# Mutating a nanobody against a nickel transport protein

The target is the nickel transport protein of Kryptobacter tengchongensis.

Target sequence: MRVKFKKVLNQRLEIILFKNPFSLKIGDEVEAQVLFEGKPLVNKTVMLYSLVQGKVFEQDVKTDKNGVAKFKINNSGFHLIRLVHLRRCEKCSDADWESFWASFSFEIQQR

Starting nanobody, numbered sequentially rather than by an antibody scheme: QVQLQESGGGLVQAGGSLRLSCAASGTDISDNFNGWYRQAPGKEREFVATIVFFDRTYYADSVKGRFTISRDNAKNTVYLQMNSLKPEDTAVYYCAVYVLSRTVTPGSARYWGQGTQVTVSS

In silico complex, binder last:
Amino acid sequence: MRVKFKKVLNQRLEIILFKNPFSLKIGDEVEAQVLFEGKPLVNKTVMLYSLVQGKVFEQDVKTDKNGVAKFKINNSGFHLIRLVHLRRCEKCSDADWESFWASFSFEIQQR
Amino acid sequence: QVQLQESGGGLVQAGGSLRLSCAASGTDISDNFNGWYRQAPGKEREFVATIVFFDRTYYADSVKGRFTISRDNAKNTVYLQMNSLKPEDTAVYYCAVYVLSRTVTPGSARYWGQGTQVTVSS
């Protein structure tokens, strides 16, 4: 039996930053709330990726009871907060699982 | 299984141009960090260019203004346009992807192609 996945493209999975990312600097903490269909997604692993000269750095953080993940800003450059959430879909005609994908990108200035 | 196949390398005179291609299978490049690296004889592999989400691009200082990374998501292919080539650009060029998230297998992983030779003669 073959298990099928489909990617859901609407905005049911959301990442919300509580601070303006343009004000963040190295050493700051950024808080990201994850909502699925308007409700906090609790105890869910969320990733922060950053890119420096082709090298990728990552932090894995689990969300708290309010759906909030806290990340430390360790370098300048491109940053991406990202997760994938899977939900079983027993009534889907075209898949057994739905996948929901969310990303939020920002740049940290070197100064 | 992720596979990357580079093409477009060859011999070119200094000042010339080449376009490298990297066809990917087993992953969707629109979901990945995509990059080019190179390794000259007797030297360590070095970063050349990367393209990330929203088509943000980053380049090594030695290639800025001469090389352009791009992608075609419909063909699942990453490109490197190399203009104003110099003998110092002679190297094996490697395509790489960094797969950020996978539906079935958790975590991230980096994958490499086998490389394509670029030789720039003076």

Every structure and every effect on binding described here is computed, not measured.

1. Is binding to the target worse or better with Phe54 to Gly in the binder's CDR2? Prediction: neither; it is about the same. The phenyl ring rests against target Ser105, whereas glycine has no side chain and makes no lasting contact. Binder Phe53 also loses some packing, and binder Tyr98 its hydrogen bond to target Glu58, so these contacts seem to add little. The starting design remains the baseline.

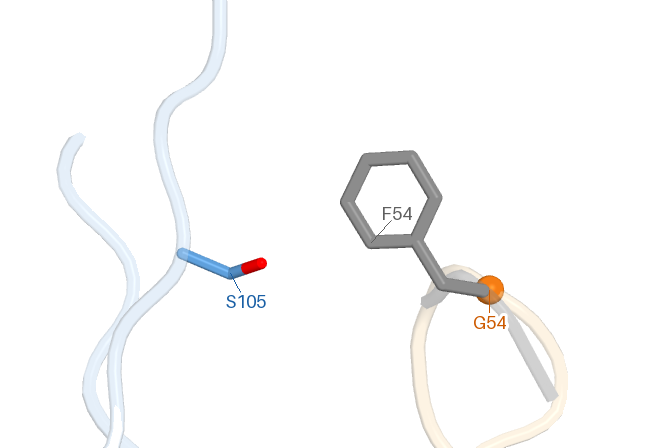
Binder Phe54 to Gly beside target Ser105, with the old side chain in gray, the new residue in orange and the target in blue. Here and below, any dashes link polar atoms that lie close in one sampled model; the text counts only contacts that most of the models share.

2. If Arg110 to Trp in CDR3 were the only difference from the baseline, would binding remain the same? Prediction: no, it would increase. Arginine hydrogen-bonds to the backbone of target Gly54, while tryptophan lies against target Val56. Covering this nonpolar side chain with a broad ring plausibly pays better than the polar contact. Elsewhere, binder Tyr37 settles against target Gly54 and binder Ser101 gains a hydrogen bond to target Glu58, although binder Asp31 loses its salt bridge to target Lys7. Trp110 joins the baseline.

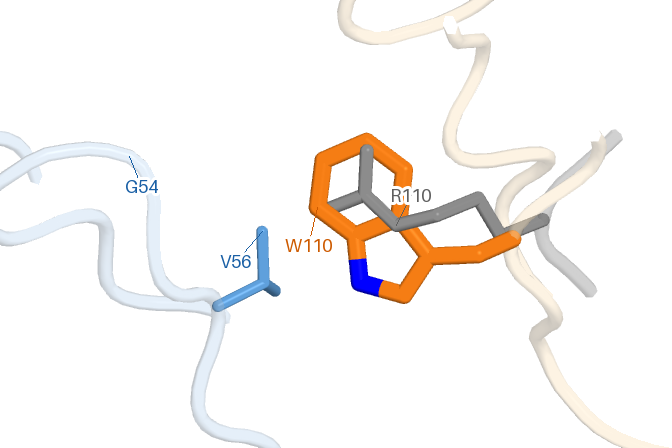
Binder Arg110 to Trp, with target Gly54 and Val56.

3. Is Tyr98 to Phe in CDR3 harmful or helpful? Prediction: neither, apparently. Removing the hydroxyl removes a hydrogen bond to target Glu58, but the ring still sits against target Tyr49 and Val56. This suggests that the ring's packing matters more than the hydroxyl. The baseline keeps Tyr98.

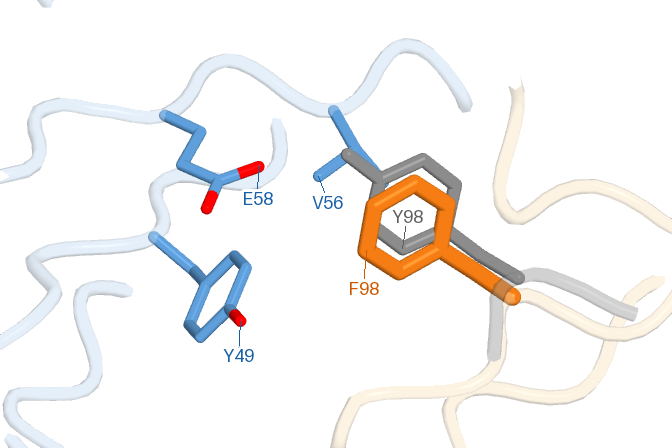
Binder Tyr98 to Phe, with target Tyr49, Val56 and Glu58.

4. Would ordering a candidate with Val52 to Tyr and Tyr58 to Met in CDR2, plus Ser101 to Thr in CDR3, give me a better binder than I have now? Prediction: no, a worse binder. Tyr52 keeps valine's contact with target Phe78 and adds Leu51, but Met58 retains only target Leu51, giving up Phe78 and a hydrogen bond to Glu107. Thr101 leaves target Met47, Tyr49 and Glu58 for Arg82 and Trp101. The loss of binder Tyr58 may contribute, though the mutations cannot be separated. None is kept.

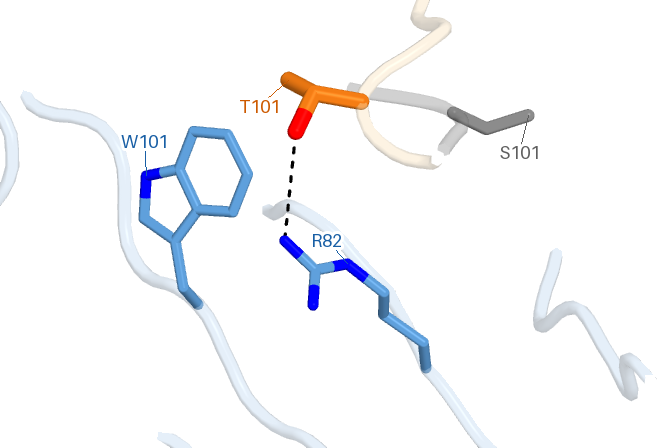
Binder Ser101 to Thr near target Arg82 and Trp101, with the old binder laid onto the new pose.

5. Is binding worse or better with Val52 to Trp and Phe53 to Asp in CDR2, plus Ser108 to His in CDR3? Prediction: worse. Trp52 reaches target Leu80 as well as Phe78, and Asp53 trades packing against target Leu80 for a salt bridge to Arg82. His108 loses serine's hydrogen bonds to target Tyr49 and Glu58 and finds no stable partner. The new contacts apparently fail to cover the combined cost, and the baseline stands.

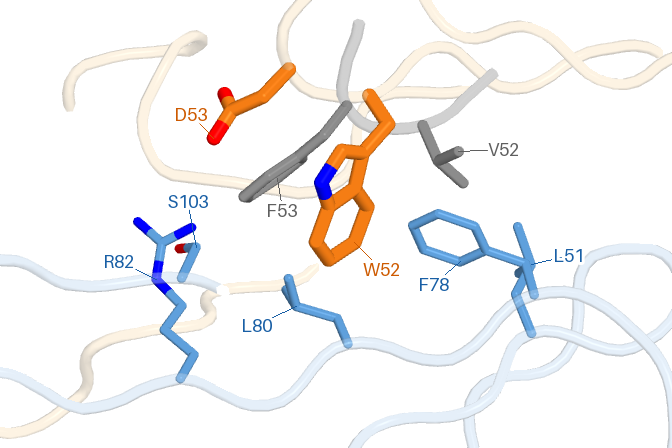
Binder Val52 to Trp and Phe53 to Asp, with target Leu51, Phe78, Leu80, Arg82 and Ser103.

6. If Tyr58 to Arg in CDR2 were the only change, would binding remain the same? Prediction: no, it would decrease. Tyrosine lies against target Leu51 and Phe78 while hydrogen-bonding to Glu107. Arginine forms a salt bridge with that glutamate but abandons the packing. Charge pairing seems a poor substitute for a ring over this hydrophobic patch, and Tyr58 stays.

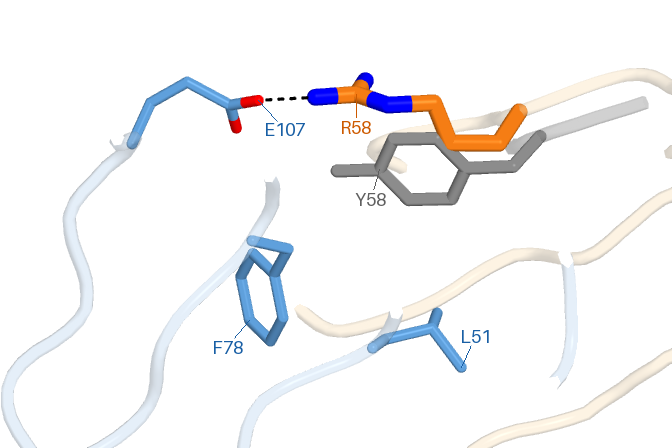
Binder Tyr58 to Arg, with target Leu51, Phe78 and Glu107.

7. Is combining Val52 to Tyr and Tyr58 to Gly in CDR2 with Tyr98 to Val in CDR3 harmful or helpful? Prediction: very harmful, apparently. Tyr52 again adds target Leu51, but Gly58 loses hold of target Leu51, Phe78 and Glu107. Val98 keeps target Val56 without reaching Tyr49 or Glu58, and the binder shifts on the target. Removing the rings at binder positions 58 and 98 probably undermines its seating, although neither change is isolated here. The candidate is dropped.

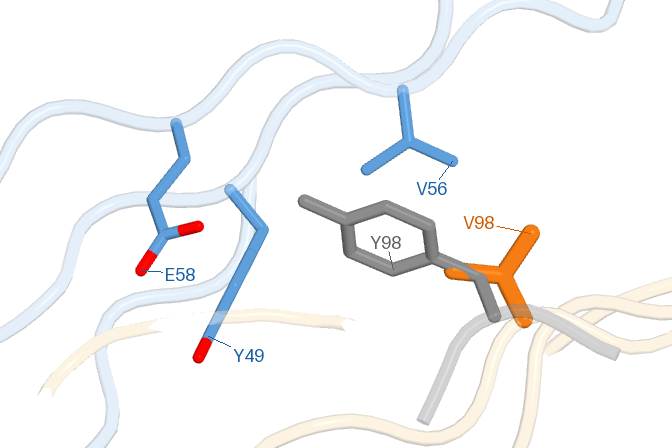
Binder Tyr98 to Val, with target Tyr49, Val56 and Glu58.

8. Would ordering Tyr98 to Asp in CDR3 give me a better binder than the baseline? Prediction: no, a far worse one. Tyrosine contacts target Tyr49, Val56 and Glu58, whereas the aspartate candidate cannot be placed reliably on the target, so its contacts are unknown. A likely explanation is that aspartate removes the aromatic packing and brings a negative charge toward target Glu58. Tyr98 stays.

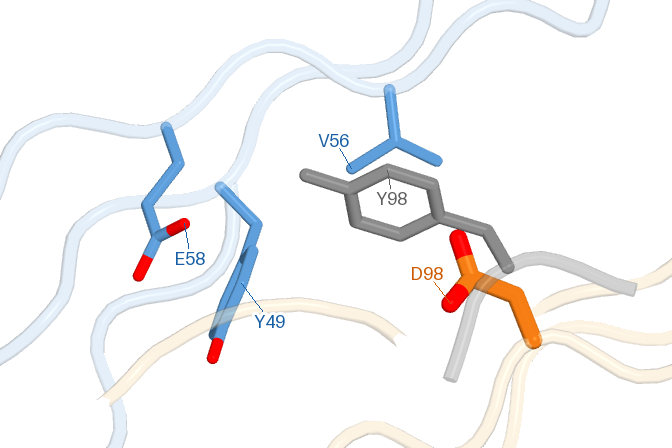
Binder Tyr98 to Asp, with target Tyr49, Val56 and Glu58.

9. Is binding worse or better with Arg102 to Gly in CDR3? Prediction: neither; essentially unchanged. The binder's arginine leans on target Trp101 but sits near the like charge of target Arg82. Glycine only grazes target Arg82, Val84 and Trp101. Relief from repulsion may offset the lost packing. The baseline keeps Arg102.

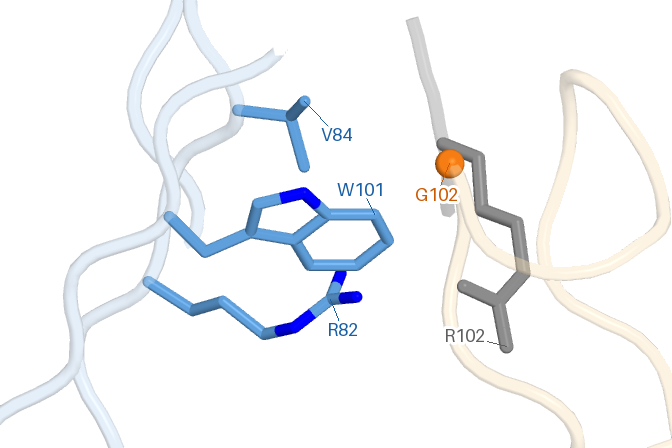
Binder Arg102 to Gly, with target Arg82, Val84 and Trp101.

10. If Val52 to Phe in CDR2 were the only difference from the baseline, would binding remain the same? Prediction: no, it would decrease sharply. Valine fits against target Phe78, but with phenylalanine no trustworthy bound arrangement emerges. Candidates carrying tyrosine or tryptophan here also fare worse, which suggests that a compact side chain suits the site. Those candidates still dock, with other mutations present, so bulk may not be the whole explanation. Val52 stays.

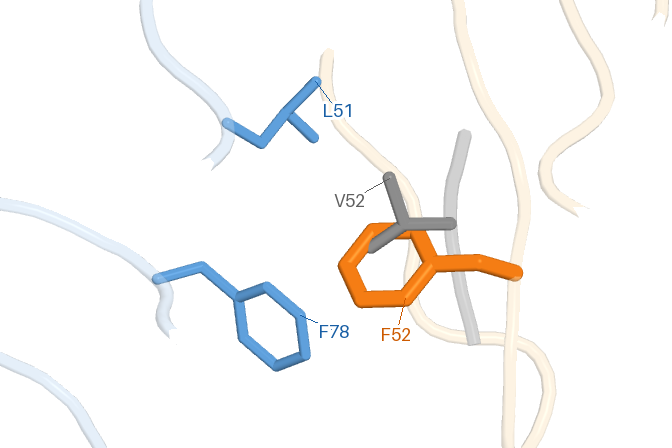
Binder Val52 to Phe, with target Leu51 and Phe78.

11. Are Asp31 to Lys in CDR1, Arg56 to Tyr in CDR2 and Tyr98 to Arg in CDR3 together harmful or helpful? Prediction: very harmful, apparently. In the baseline, Asp31 just brushes target Arg82, Arg56 forms a salt bridge with target Glu107, and Tyr98 covers target Tyr49 and Val56. The candidate's position is too uncertain to assign new contacts. Losing the salt bridge and the ring at 98 could explain the result, but no single mutation can be blamed. None is carried forward.

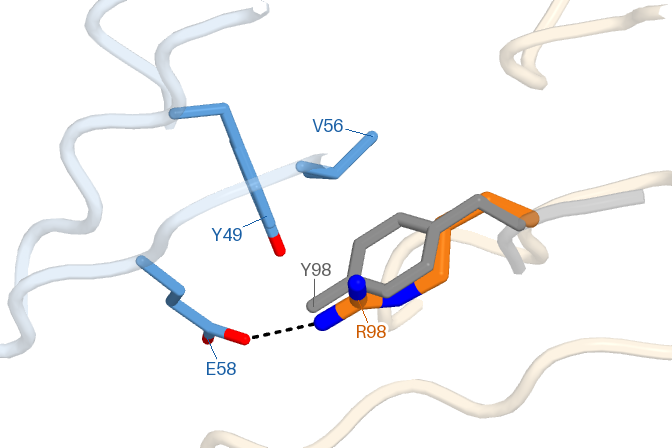
Binder Tyr98 to Arg, with target Tyr49, Val56 and Glu58.

12. Would ordering Phe33 to Tyr in CDR1, Tyr58 to Ile in CDR2 and Tyr98 to Trp in CDR3 give me a better binder? Prediction: no, a far worse one. Between them, the original rings cover target Tyr49, Leu51, Val56, Phe78 and Leu80, while the candidate finds no dependable placement. All the replacements offer plenty of nonpolar surface, so this patch may require particular shapes as well. Which mutation matters most is unresolved, and the baseline stands.

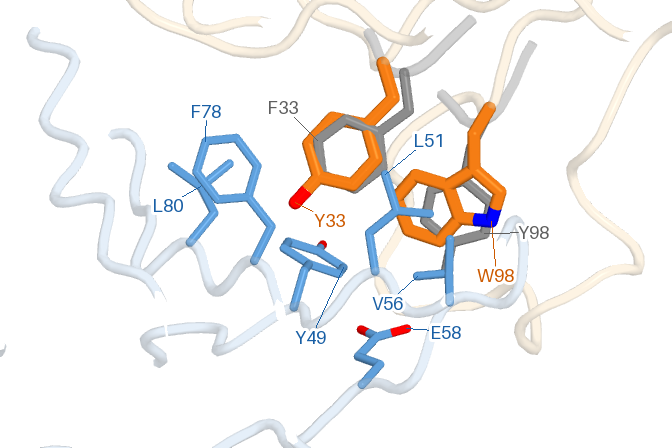
Binder Phe33 to Tyr and Tyr98 to Trp, with target Tyr49, Leu51, Val56, Glu58, Phe78 and Leu80.

13. Is binding worse or better with Val104 to Glu in CDR3? Prediction: better. Valine scarcely reaches target Leu86. Glutamate nestles against target Lys44, His85 and Leu86, forming a salt bridge with the lysine and hydrogen bonds with the histidine and the leucine backbone. Its length and negative charge appear to suit this cluster of hydrogen-bond donors. Nearby, binder Pro106 meets target Thr45 and Asp60, and binder Ser101 gains a backbone hydrogen bond to target Arg82, while some of the loop's bonds to target Tyr49 and Glu58 disappear. Glu104 joins Trp110 in the baseline.

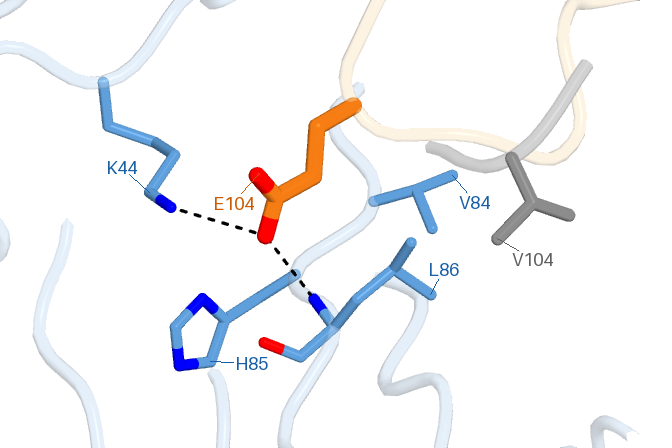
Binder Val104 to Glu near target Lys44, Val84, His85 and Leu86, with the old binder laid onto the new pose.

14. If Phe33 to Arg in CDR1 were the only change to this baseline, would binding remain the same? Prediction: no, it would fall steeply. Phenylalanine sits among target Tyr49, Val56, Phe78 and Leu80, and with arginine the complex cannot be modelled with confidence. Burying a charge in such nonpolar surroundings is probably too costly. Phe33 stays.

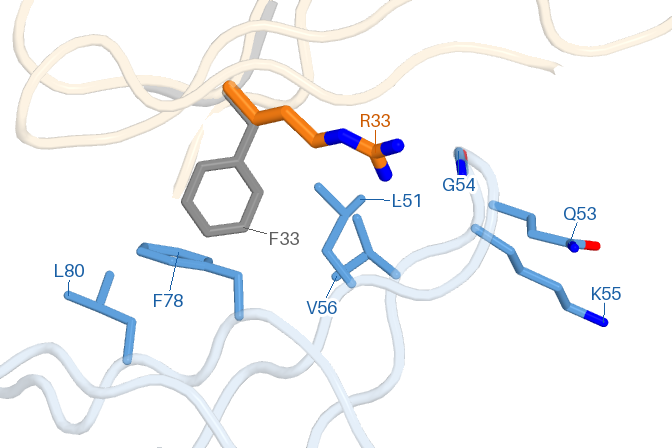
Binder Phe33 to Arg, laid onto the earlier design's pose, with target residues including Leu51, Val56, Phe78 and Leu80.

15. Is a candidate with Asp31 to Trp in CDR1, Thr50 to Leu in CDR2 and Ser108 to Met in CDR3 harmed or helped? Prediction: greatly harmed, apparently. Leu50 firms up threonine's faint contact with target Leu51. However, Trp31 loses aspartate's packing against target Trp101, Met108 loses serine's hydrogen bond to target Tyr49, and neither finds a steady replacement. Binder Glu104 also loses its salt bridge to target Lys44, so part of the damage may be indirect. The baseline stands.

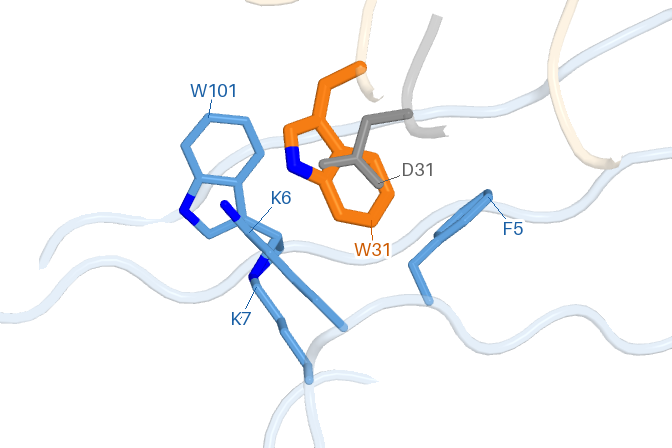
Binder Asp31 to Trp, with target Phe5, Lys6, Lys7 and Trp101.

16. Would ordering Ser101 to Pro in CDR3 give me a better binder than I have now? Prediction: no, an equivalent binder. Both residues hydrogen-bond through their backbone to target Arg82. In this baseline the serine hydroxyl seems dispensable, and the loop appears to tolerate proline's restricted geometry. The baseline is unchanged.

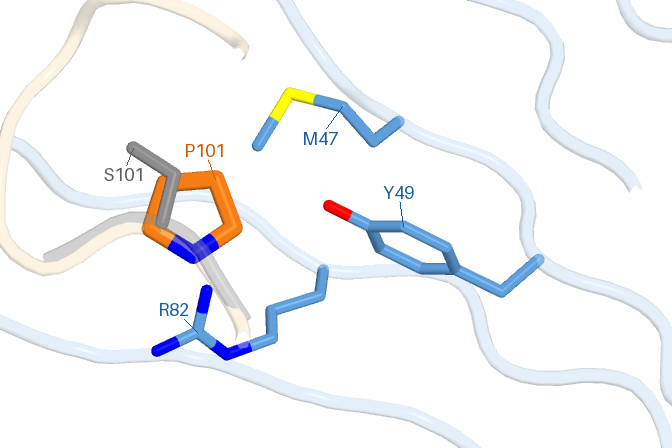
Binder Ser101 to Pro, with target Met47, Tyr49 and Arg82.

17. Is binding worse or better with Phe53 to Gln and Phe54 to Gly in CDR2, plus Ser101 to Pro in CDR3? Prediction: better. Binder Gln53 rests on target Leu80 as phenylalanine does, binder Gly54 gives up a glancing contact with target Ser105, and Pro101 keeps the backbone bond to target Arg82. These contacts do not explain the gain. The glycine and proline mutations are each neutral alone, the former on an earlier baseline, but the glutamine is never tested alone, so the credit belongs to the combination. All three are kept.

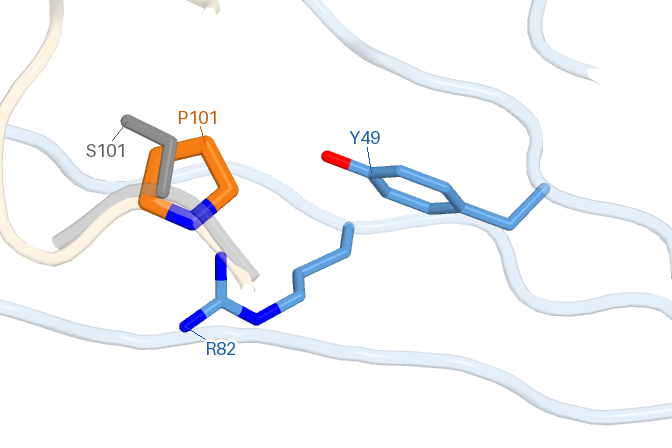
Binder Ser101 to Pro, with target Tyr49 and Arg82.

The best design overall carries Phe53 to Gln, Phe54 to Gly, Ser101 to Pro, Val104 to Glu and Arg110 to Trp. It is predicted to bind far better than the starting nanobody, with a confidently modelled interface.

Final sequence: QVQLQESGGGLVQAGGSLRLSCAASGTDISDNFNGWYRQAPGKEREFVATIVQGDRTYYADSVKGRFTISRDNAKNTVYLQMNSLKPEDTAVYYCAVYVLPRTETPGSAWYWGQGTQVTVSS

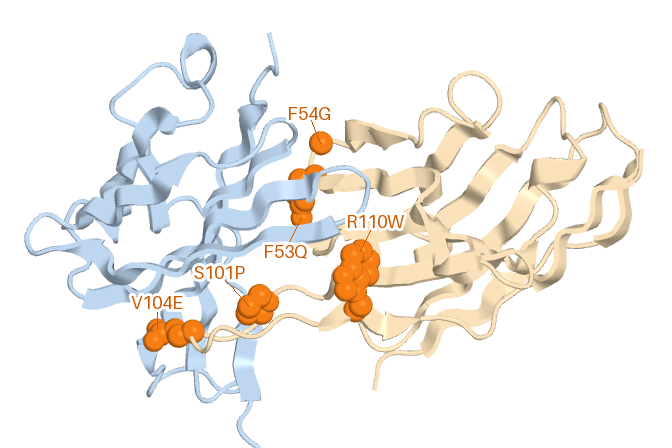
The whole final complex, with the target in pale blue, the binder in pale orange and the side chains that differ from the start as orange spheres.

Against this target, the predictions favor a binder that closely covers the largely nonpolar strand surface of Tyr49, Leu51, Val56, Phe78 and Leu80. On the binder, that means phenylalanine at 33, a compact valine at 52, tyrosine at 58, tyrosine or phenylalanine at 98, and tryptophan at 110. Beyond this patch, they favor glutamate at binder position 104 to meet target Lys44, His85 and the Leu86 backbone. Binder Asp31, Arg56 and Ser108 provide further polar contacts, though their individual worth is untested. Binder positions 54, 101 and 102 are more forgiving, and glutamine at 53 is favored together with glycine at 54 and proline at 101.

The predictions disfavor replacing the binder's rings at 33, 58 or 98 with charged side chains, even when a salt bridge results, as it does at 58. They also disfavor an aromatic residue at 52, and removing or reshaping several of the central rings at once.